The antibody covers a patch of a bacterial response regulatory domain made of loops, the edge of a sheet and the ends of helices, where a few hydrophobic side chains sit among many charged ones. Every structure and every effect on binding described here is a computed prediction, with no measurement behind it.

Target sequence: MEKALSTGIERILFVDDEMLLVTLGKQMLEPLGYEVTTRTSSIEALELFKAHPNRFDLVMTDMTMPNLPGDELALKIAEIRPGIPVILCTGFSHKITEEKAKEMGINAFLLKPILKGVMAETVRRVLDEKD

Starting heavy and light variable domains: VH: QVQLQQSGPGLVKPSGTLSLTCAVSGASRRSNVYYSWVRQSPGRGLEWIGGIRSDGDTYYSPSLKSRVTMSVDQPKNQFSLHLTSVTAADTAVYYCARRYSHNVYWGQGTLVTVSS VL: DIQLTQSPSSLSVSVGDRVTITCRASQAINILLAWYQQKPGKAPKLLLYAASNLQSGVPSRFSGSGSGTDFTLTISSLQPEDFATYYCQHQGPKGFFGGGTKVEIK

Predicted starting complex, target first:
Amino acid sequence: MEKALSTGIERILFVDDEMLLVTLGKQMLEPLGYEVTTRTSSIEALELFKAHPNRFDLVMTDMTMPNLPGDELALKIAEIRPGIPVILCTGFSHKITEEKAKEMGINAFLLKPILKGVMAETVRRVLDEKD
Amino acid sequence: QVQLQQSGPGLVKPSGTLSLTCAVSGASRRSNVYYSWVRQSPGRGLEWIGGIRSDGDTYYSPSLKSRVTMSVDQPKNQFSLHLTSVTAADTAVYYCARRYSHNVYWGQGTLVTVSS
Amino acid sequence: DIQLTQSPSSLSVSVGDRVTITCRASQAINILLAWYQQKPGKAPKLLLYAASNLQSGVPSRFSGSGSGTDFTLTISSLQPEDFATYYCQHQGPKGFFGGGTKVEIK
């Protein structure tokens, strides 16, 4: 059975308040062809998105962050650009159910620690499904 | 079963504009598609001309940037190349290509000759 | 901008030979390199993407390796149908090609 990592050309906004995790996410995604922009502040990520509402094809965000949690960030981003795909990365947070996440425009969850293969498959699937 | 069909004139006068269109069949329209044009002068290697994302963002070879324009017509599933102020040096086989994810499909090529 | 330097520019080889072609990028490009085969009068055909991933339908005698700036295409046992010119291409937004390597059957 042939195993090939999915690749793409899409632009991703990756948000996590931990610098190590945004660095790892970038290091996992950029070799697959994605253009990755990182932010360690959900507030700064939202301001970046407001300034460039059509720049990104996918938002990946941590759930638990200071000031503005990832589920609330996703909601605000969806208000600006309805239909943008969002992946929520979680380390065992139970703040939001899968059913409620769908109501808020969250397309998938990734459980930390995130394996490169799982991330690659999930990102490609979410991007393919929106068309 | 994705197919790219090229069209456009094969003869262009010096100082004129080279115009080619590539029509895609057998694939649904998608966001995040990358379209490109590549040329090959007789007996020479492949030269990337430029690319355009389905959202309209363009990337052009520095040596051609002042003379090249690309566009996408998403409703028709077509993309186009325009190269202005052509000279004999622009005589080449021109290929279109379409990339989505890891898959790349190519047109058959169009020989464009620049001659009086 | 990325410049790709292929070597050698040509090879004369026999059926059954192991063929190695290299591509060097002027700056690091991770694994974002594709290899193409082109026969006279035909459009290029994708062989490998992301340095080492074999495209569907391409024979397993083709393989690729490398990361960063140095990349290699290998044909483990050359077949008569492998006579062609081979190109590397950066898989970035600006898809520059290497200069090509012509593989001729001796």

Residues are numbered sequentially along each chain, not by an antibody scheme. Each trial is compared with the working design, the best so far.

## Trial 1

Arginine goes in place of heavy Ser101, which hydrogen-bonds to the backbone of target Thr7 and rests against Arg124. Glycine goes in place of light Ile31, which touches target Pro31.

The predicted loss is large, and no reliable pose emerges. A long positive side chain may fit badly beside target Arg124, while glycine gives up a hydrophobic contact.

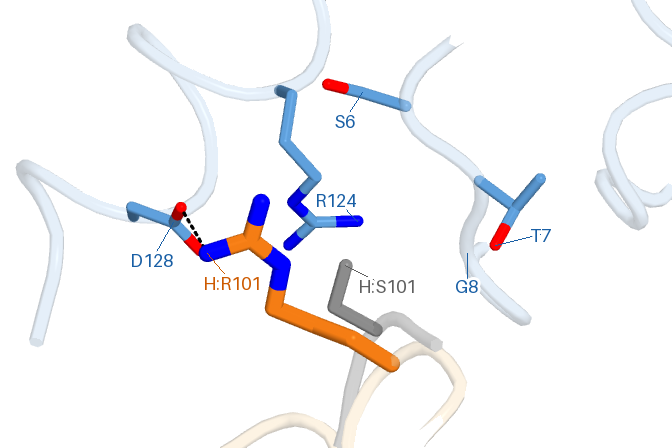
Arginine in place of heavy Ser101 near target Thr7, Arg124 and Asp128, with the old side chain gray, the new one orange and target residues blue. Dashes in these pictures mark polar contacts in a single prediction; only those that persist from model to model count as bonds in the text.

## Trial 2

This trial puts threonine in place of heavy Ser31, a hydrogen-bond partner of target Asp131, and isoleucine in place of light Leu32, which lies against target Pro31, Leu32 and Gly33.

Computed binding holds about level, and neither swap is kept. Threonine bonds to target Lys130 instead, and isoleucine adds target Thr7 to the old contacts. Both preserve their position's chemistry, which may explain the tolerance.

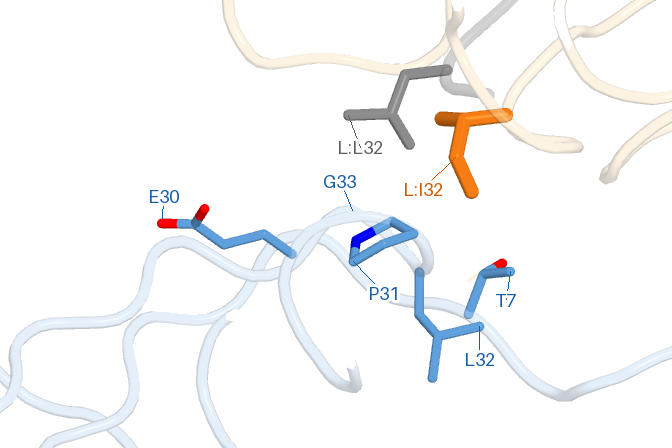
Isoleucine in place of light Leu32, beside target Thr7, Pro31, Leu32 and Gly33.

## Trial 3

The swaps are glycine in place of heavy Asn32, which touches target Glu10 and Asp57, and phenylalanine in place of light Leu32, on the target's Pro31 to Gly33 stretch.

The variant is a better predicted binder and becomes the working design. The pose shifts: the glycine backbone and heavy Ser31 hydrogen-bond to target Asp57, while phenylalanine covers the old patch plus target Thr7. Heavy Tyr100 and light Asn30 gain bonds to the target backbone, and contacts with target Asp131 fall away. Removing the asparagine side chain may let its loop settle closer, though neither swap is tested alone.

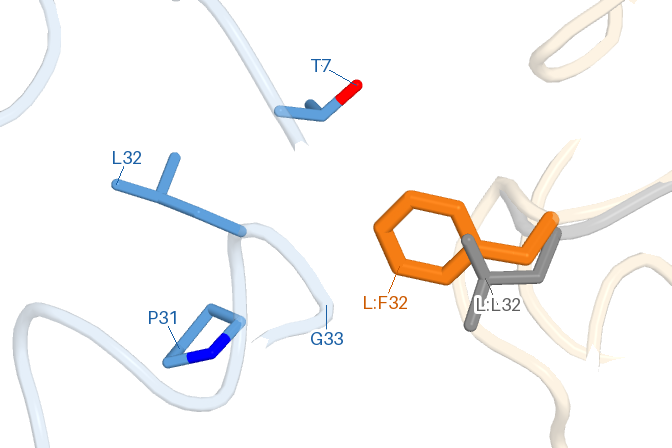
Phenylalanine in place of light Leu32 near target Thr7 and Pro31 to Gly33, with the old binder overlaid on the new pose.

## Trial 4

The heavy chain takes threonine in place of Ser28, tryptophan in place of Arg30 and methionine in place of Arg99. The serine hydrogen-bonds to target Lys130, Arg30 bonds to the backbone of target Asp128 and Glu129, and Arg99 lies against target Ile9.

Computed binding goes down. Methionine still meets target Ile9, but threonine and tryptophan find no lasting partner. New bonds from heavy Arg29 and Ser31 apparently do not make up the difference.

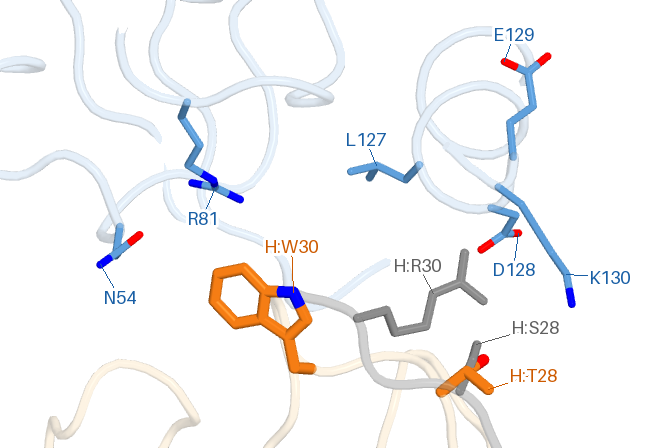
Tryptophan in place of heavy Arg30 and threonine in place of heavy Ser28, near target Leu127 to Lys130.

## Trial 5

Tyrosine comes in place of heavy Arg53, which salt-bridges to target Asp57 and lies against Arg11. Leucine comes in place of both heavy Ser101 and light Pro93, which graze target Arg124 and Ile9, respectively.

This is a much poorer predicted binder, without a dependable pose. Losing the salt bridge and crowding heavy position 101 are both plausible causes.

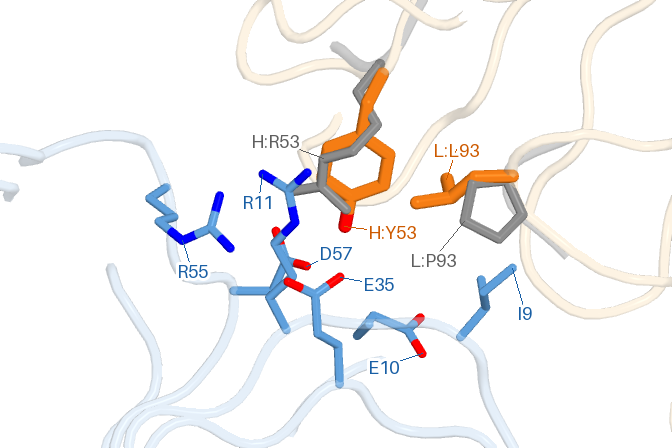
Tyrosine in place of heavy Arg53 and leucine in place of light Pro93, overlaid on the earlier pose near target Ile9, Arg11 and Asp57.

## Trial 6

Here the heavy chain has threonine in place of Ser28, serine in place of Arg30 and glycine in place of Tyr59. The old residues hydrogen-bond, in turn, to target Lys130, the backbone of Asp128 and Glu129, and Arg11.

Computed binding drops steeply, and the pose is uncertain. Serine and glycine probably cannot reach the old partners, weakening two separate sites at once.

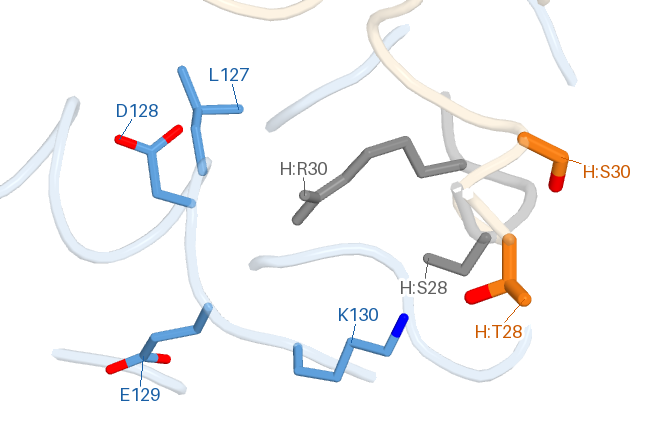
Serine in place of heavy Arg30 and threonine in place of heavy Ser28, overlaid on the earlier pose near target Leu127 to Lys130.

## Trial 7

Isoleucine goes in place of heavy Ser28, the partner of target Lys130. Leucine goes in place of both heavy Arg99, against target Ile9, and heavy Ser101, at the fringe of target Arg124.

A large predicted loss follows, with no trustworthy pose. Three hydrophobic replacements may suit this polar surface badly, and heavy position 101 is again enlarged.

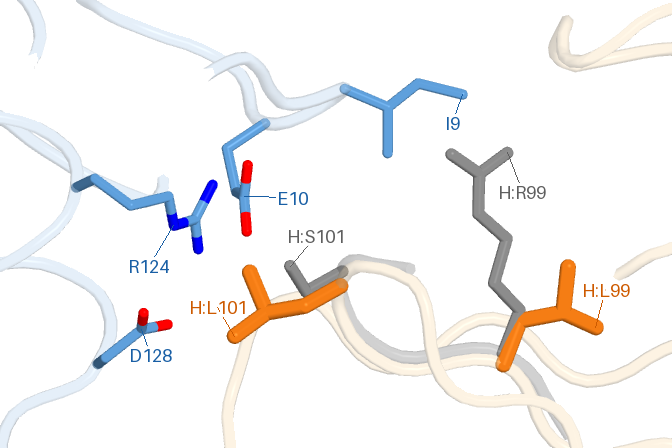
Leucine in place of heavy Ser101 and Arg99, overlaid on the earlier pose near target Ile9, Arg124 and Asp128.

## Trial 8

The variant has alanine in place of heavy Ser101, which brushes target Arg124, and threonine in place of heavy Val104, which has no regular contact. It also has leucine in place of light Phe32, which covers target Thr7 and Pro31 to Gly33.

Predicted binding is essentially unchanged, so the working design stays. Alanine nestles against target Arg124, threonine stays clear, and leucine touches only target Pro31 and Gly33. Heavy Arg30 gains contacts, including a salt bridge to target Asp131, while heavy Ser31 and Gly32 release target Asp57. Smallness may matter more than a hydroxyl at heavy position 101.

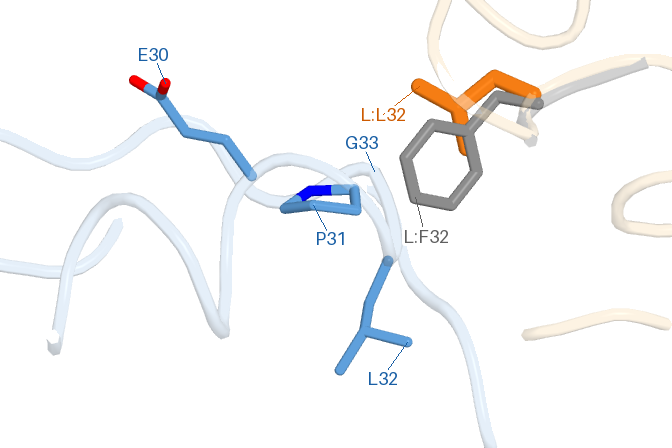
Leucine in place of light Phe32 near target Glu30 to Gly33, with the old binder overlaid on the new pose.

## Trial 9

Tyrosine stands in place of heavy Ser54, which has no lasting contact, and phenylalanine in place of heavy Tyr100, which hydrogen-bonds to target Asp128 and the backbone of Leu127.

The pair gives a far poorer predicted binder that cannot be placed reliably. Phenylalanine lacks the hydroxyl for those bonds, but that alone need not explain so large a loss.

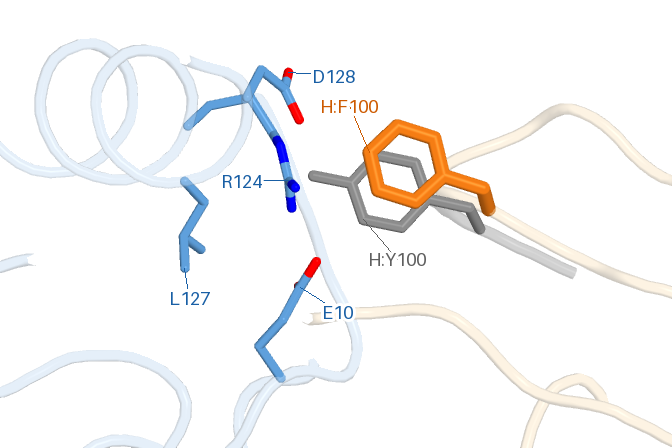
Phenylalanine in place of heavy Tyr100, overlaid on the earlier pose near target Glu10, Leu127 and Asp128.

## Trial 10

This trial puts threonine in place of heavy Ser28, bonded to target Lys130, and glutamine in place of heavy Gly32, whose backbone bonds to target Asp57.

Computed binding goes down sharply, leaving no credible pose. Glutamine may obstruct the close approach that glycine allows. However, every variant with this threonine has been a predicted loss, so it is also suspect.

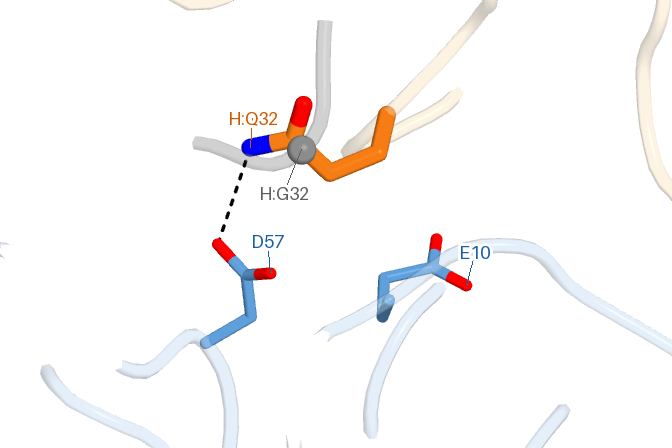
Glutamine in place of heavy Gly32, near target Glu10 and Asp57.

## Trial 11

Glutamate goes in place of heavy Asp57, which salt-bridges to target Arg11 and Arg55, and asparagine in place of heavy Tyr100, bonded to target Leu127 and Asp128. Tyrosine goes in place of light Phe32, on the patch around target Leu32.

The result is a large predicted loss and an unresolved pose. Asparagine gives up both reach and an aromatic ring, a plausible cause, though the longer acid or the added hydroxyl could contribute.

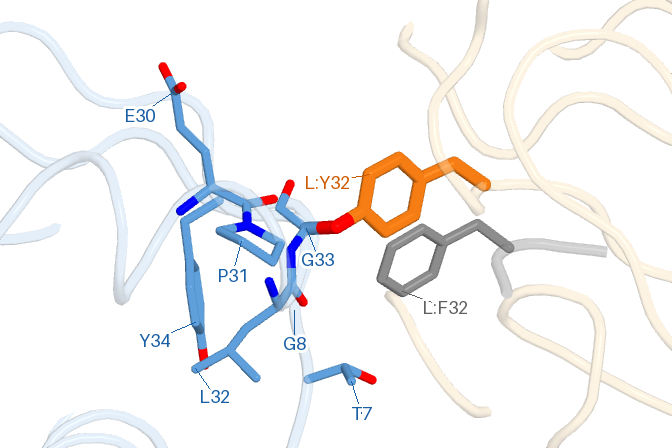
Tyrosine in place of light Phe32, near target Thr7 and Glu30 to Tyr34.

## Trial 12

The swaps are leucine in place of heavy Tyr34, which rests on target Ile9; tyrosine in place of heavy Ser54, which has no regular partner; and leucine in place of light Phe32, against target Thr7 and Pro31 to Gly33.

They bring a large predicted gain, and all three enter the working design. Heavy Leu34 keeps the contact with target Ile9, heavy Tyr54 makes no steady contact, and light Leu32 touches target Thr7, Leu32 and Gly33. Heavy Arg53 and Tyr59 now engage target Glu35, giving up bonds to target Asp57 and Arg11, respectively, and heavy Asp57 lets go of target Arg11. Heavy Arg30, Ser31 and Arg53 gain hydrogen bonds to target Leu127, Arg81 and Ile9. A smaller residue against target Ile9 may permit this rearrangement, but no swap can be credited alone.

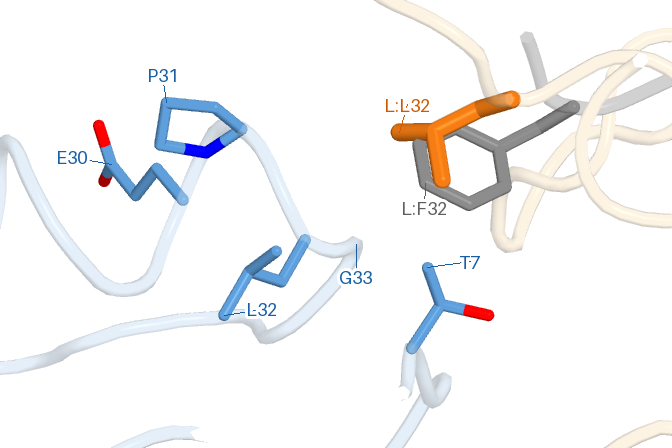
Leucine in place of light Phe32, beside target Thr7 and Glu30 to Gly33.

## Trial 13

Isoleucine comes in place of heavy Arg30, which hydrogen-bonds to the target backbone from Leu127 to Glu129, and tryptophan in place of heavy Tyr100, bonded to target Leu127 and Asp128.

Computed binding scarcely moves, and the swaps are dropped. Isoleucine has no steady partner, while tryptophan lies against target Asp128. Heavy Tyr54 reaches target Asn54, and heavy Asp57 regains its salt bridge to target Arg11. These contacts may compensate, or the lost hydrogen bonds may be worth little here.

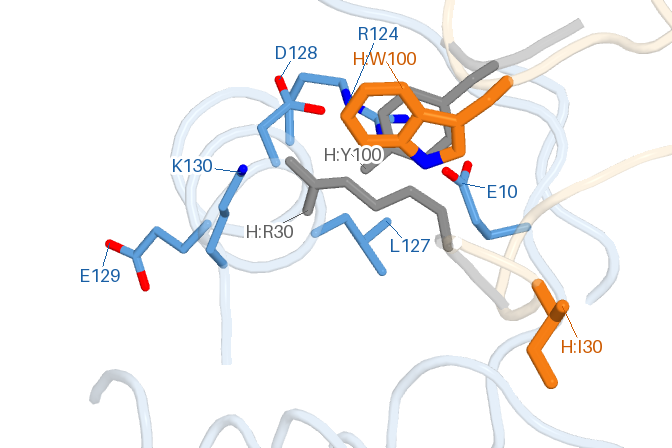
Tryptophan in place of heavy Tyr100 and isoleucine in place of heavy Arg30, near target Arg124 and Leu127 to Lys130.

## Trial 14

Glutamate goes in place of heavy Asp55, which salt-bridges to target Arg11 and touches Asn54. The light chain takes phenylalanine in place of Leu32, against target Thr7, Leu32 and Gly33, and serine in place of Asn53, which grazes target Ala4.

The variant is a much poorer predicted binder. Glutamate keeps the salt bridge but comes close to target Asp57, and heavy Ser31 and Tyr59 lose bonds to target Arg81 and Glu35. Phenylalanine adds target Pro31, and serine still skims target Ala4. Repulsion between the two acids is a plausible cause.

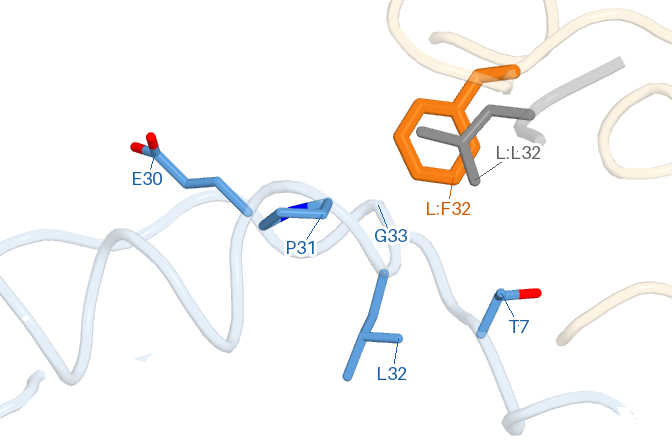
Phenylalanine in place of light Leu32, beside target Thr7 and Glu30 to Gly33.

## Trial 15

This trial has tyrosine in place of heavy Arg30, bonded to the target backbone from Leu127 to Glu129; arginine in place of heavy Ser101, which brushes target Arg124 and Asp128; and tyrosine in place of light Pro93, which brushes target Ile9 and Glu35.

Computed binding falls a long way. In a shifted pose, heavy Tyr30 touches target Asp131, and light Tyr93 lies against target Ile9, Tyr34 and Glu35. The new arginine salt-bridges to target Asp128 but sits near the like-charged Arg124. Heavy Ser31 loses target Asp57 and Arg81, suggesting that the added bulk displaces useful contacts.

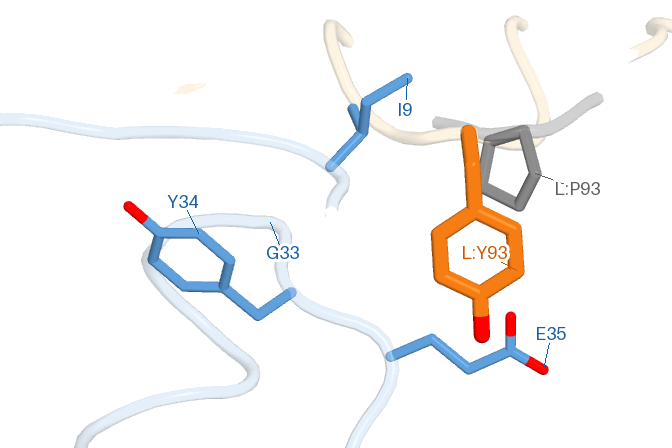
Tyrosine in place of light Pro93, near target Ile9, Gly33, Tyr34 and Glu35.

## Trial 16

Histidine goes in place of heavy Arg53, which salt-bridges to target Glu35, bonds to the Ile9 backbone and lies against Ile9 and Arg11. Tyrosine goes in place of heavy Asp55, which pairs with target Arg11 and touches Asn54.

This is a predicted loss. Histidine hydrogen-bonds to target Glu35 and touches Arg11, while tyrosine keeps only target Asn54. Giving up two salt bridges probably costs more than heavy Asp57 recovers by pairing with target Arg11.

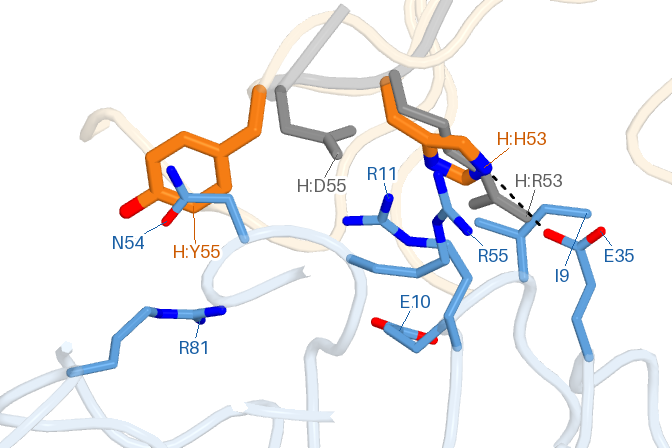
Histidine in place of heavy Arg53 and tyrosine in place of heavy Asp55, near target Ile9, Arg11, Glu35 and Asn54.

## Trial 17

The swaps are glycine in place of heavy Ser31, bonded to target Asp57 and Arg81; phenylalanine in place of heavy Tyr100, bonded to target Leu127 and Asp128; and serine in place of light Pro93, which skims target Ile9 and Glu35.

Predicted binding stays about even, and the working design stands. Glycine and phenylalanine make only glancing contacts, but the new serine hydrogen-bonds to target Glu35, heavy Ser101 bonds to target Asp128, and heavy Asp57 pairs with target Arg11. These may offset the losses. The hydroxyl of heavy Tyr100 appears dispensable in this setting.

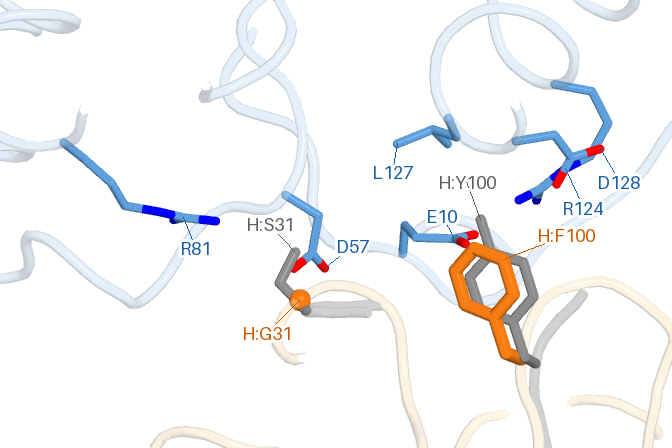
Phenylalanine in place of heavy Tyr100 and glycine in place of heavy Ser31, near target Asp57, Arg81, Leu127 and Asp128.

## The resulting design

The design from trial 12 is the best overall, a far better predicted binder than the start, with a confidently modelled interface. Its heavy chain carries glycine in place of Asn32, leucine in place of Tyr34 and tyrosine in place of Ser54. Its light chain is back to the starting sequence.

Final sequences: VH: QVQLQQSGPGLVKPSGTLSLTCAVSGASRRSGVLYSWVRQSPGRGLEWIGGIRYDGDTYYSPSLKSRVTMSVDQPKNQFSLHLTSVTAADTAVYYCARRYSHNVYWGQGTLVTVSS VL: DIQLTQSPSSLSVSVGDRVTITCRASQAINILLAWYQQKPGKAPKLLLYAASNLQSGVPSRFSGSGSGTDFTLTISSLQPEDFATYYCQHQGPKGFFGGGTKVEIK

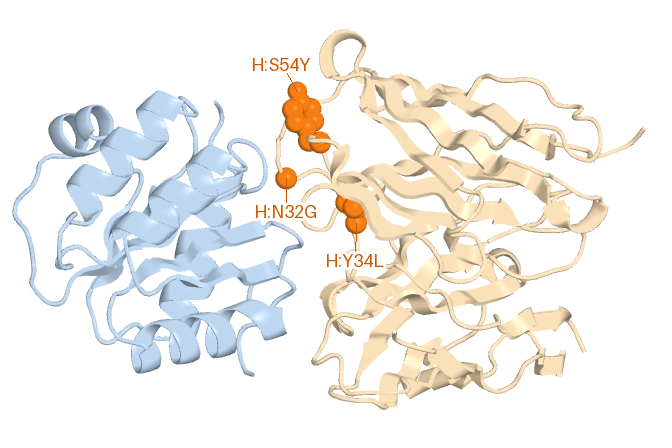
The whole final complex, with the target pale blue, the binder pale orange and side chains that differ from the start as orange spheres.

## What this target wants

The predictions favor compact hydrophobic contacts surrounded by matched charges. Heavy Leu34 and Arg99 rest on target Ile9, while light Asn30, Ile31 and Leu32 cover target Thr7 and Pro31 to Gly33. They favor arginine at heavy 53 for target Glu35, supported by heavy Tyr59, and a short acid at heavy 55 for target Arg11. Small residues suit heavy 31 and 32, beside target Asp57, and heavy 101, beside target Arg124.

Heavy Arg30 and Tyr100 hold the target around Leu127 and Asp128, though their hydrogen bonds can be traded. Tyrosine, tryptophan and phenylalanine all appear in tolerated variants at heavy 100, suggesting that an aromatic ring is the useful feature.

The predictions argue against arginine or leucine at heavy 101, glutamine at heavy 32, threonine or isoleucine at heavy 28, bulky residues at light 93, and lengthening the acids at heavy 55 or 57. Each of these comes with other swaps, so the warnings are inferences from combinations.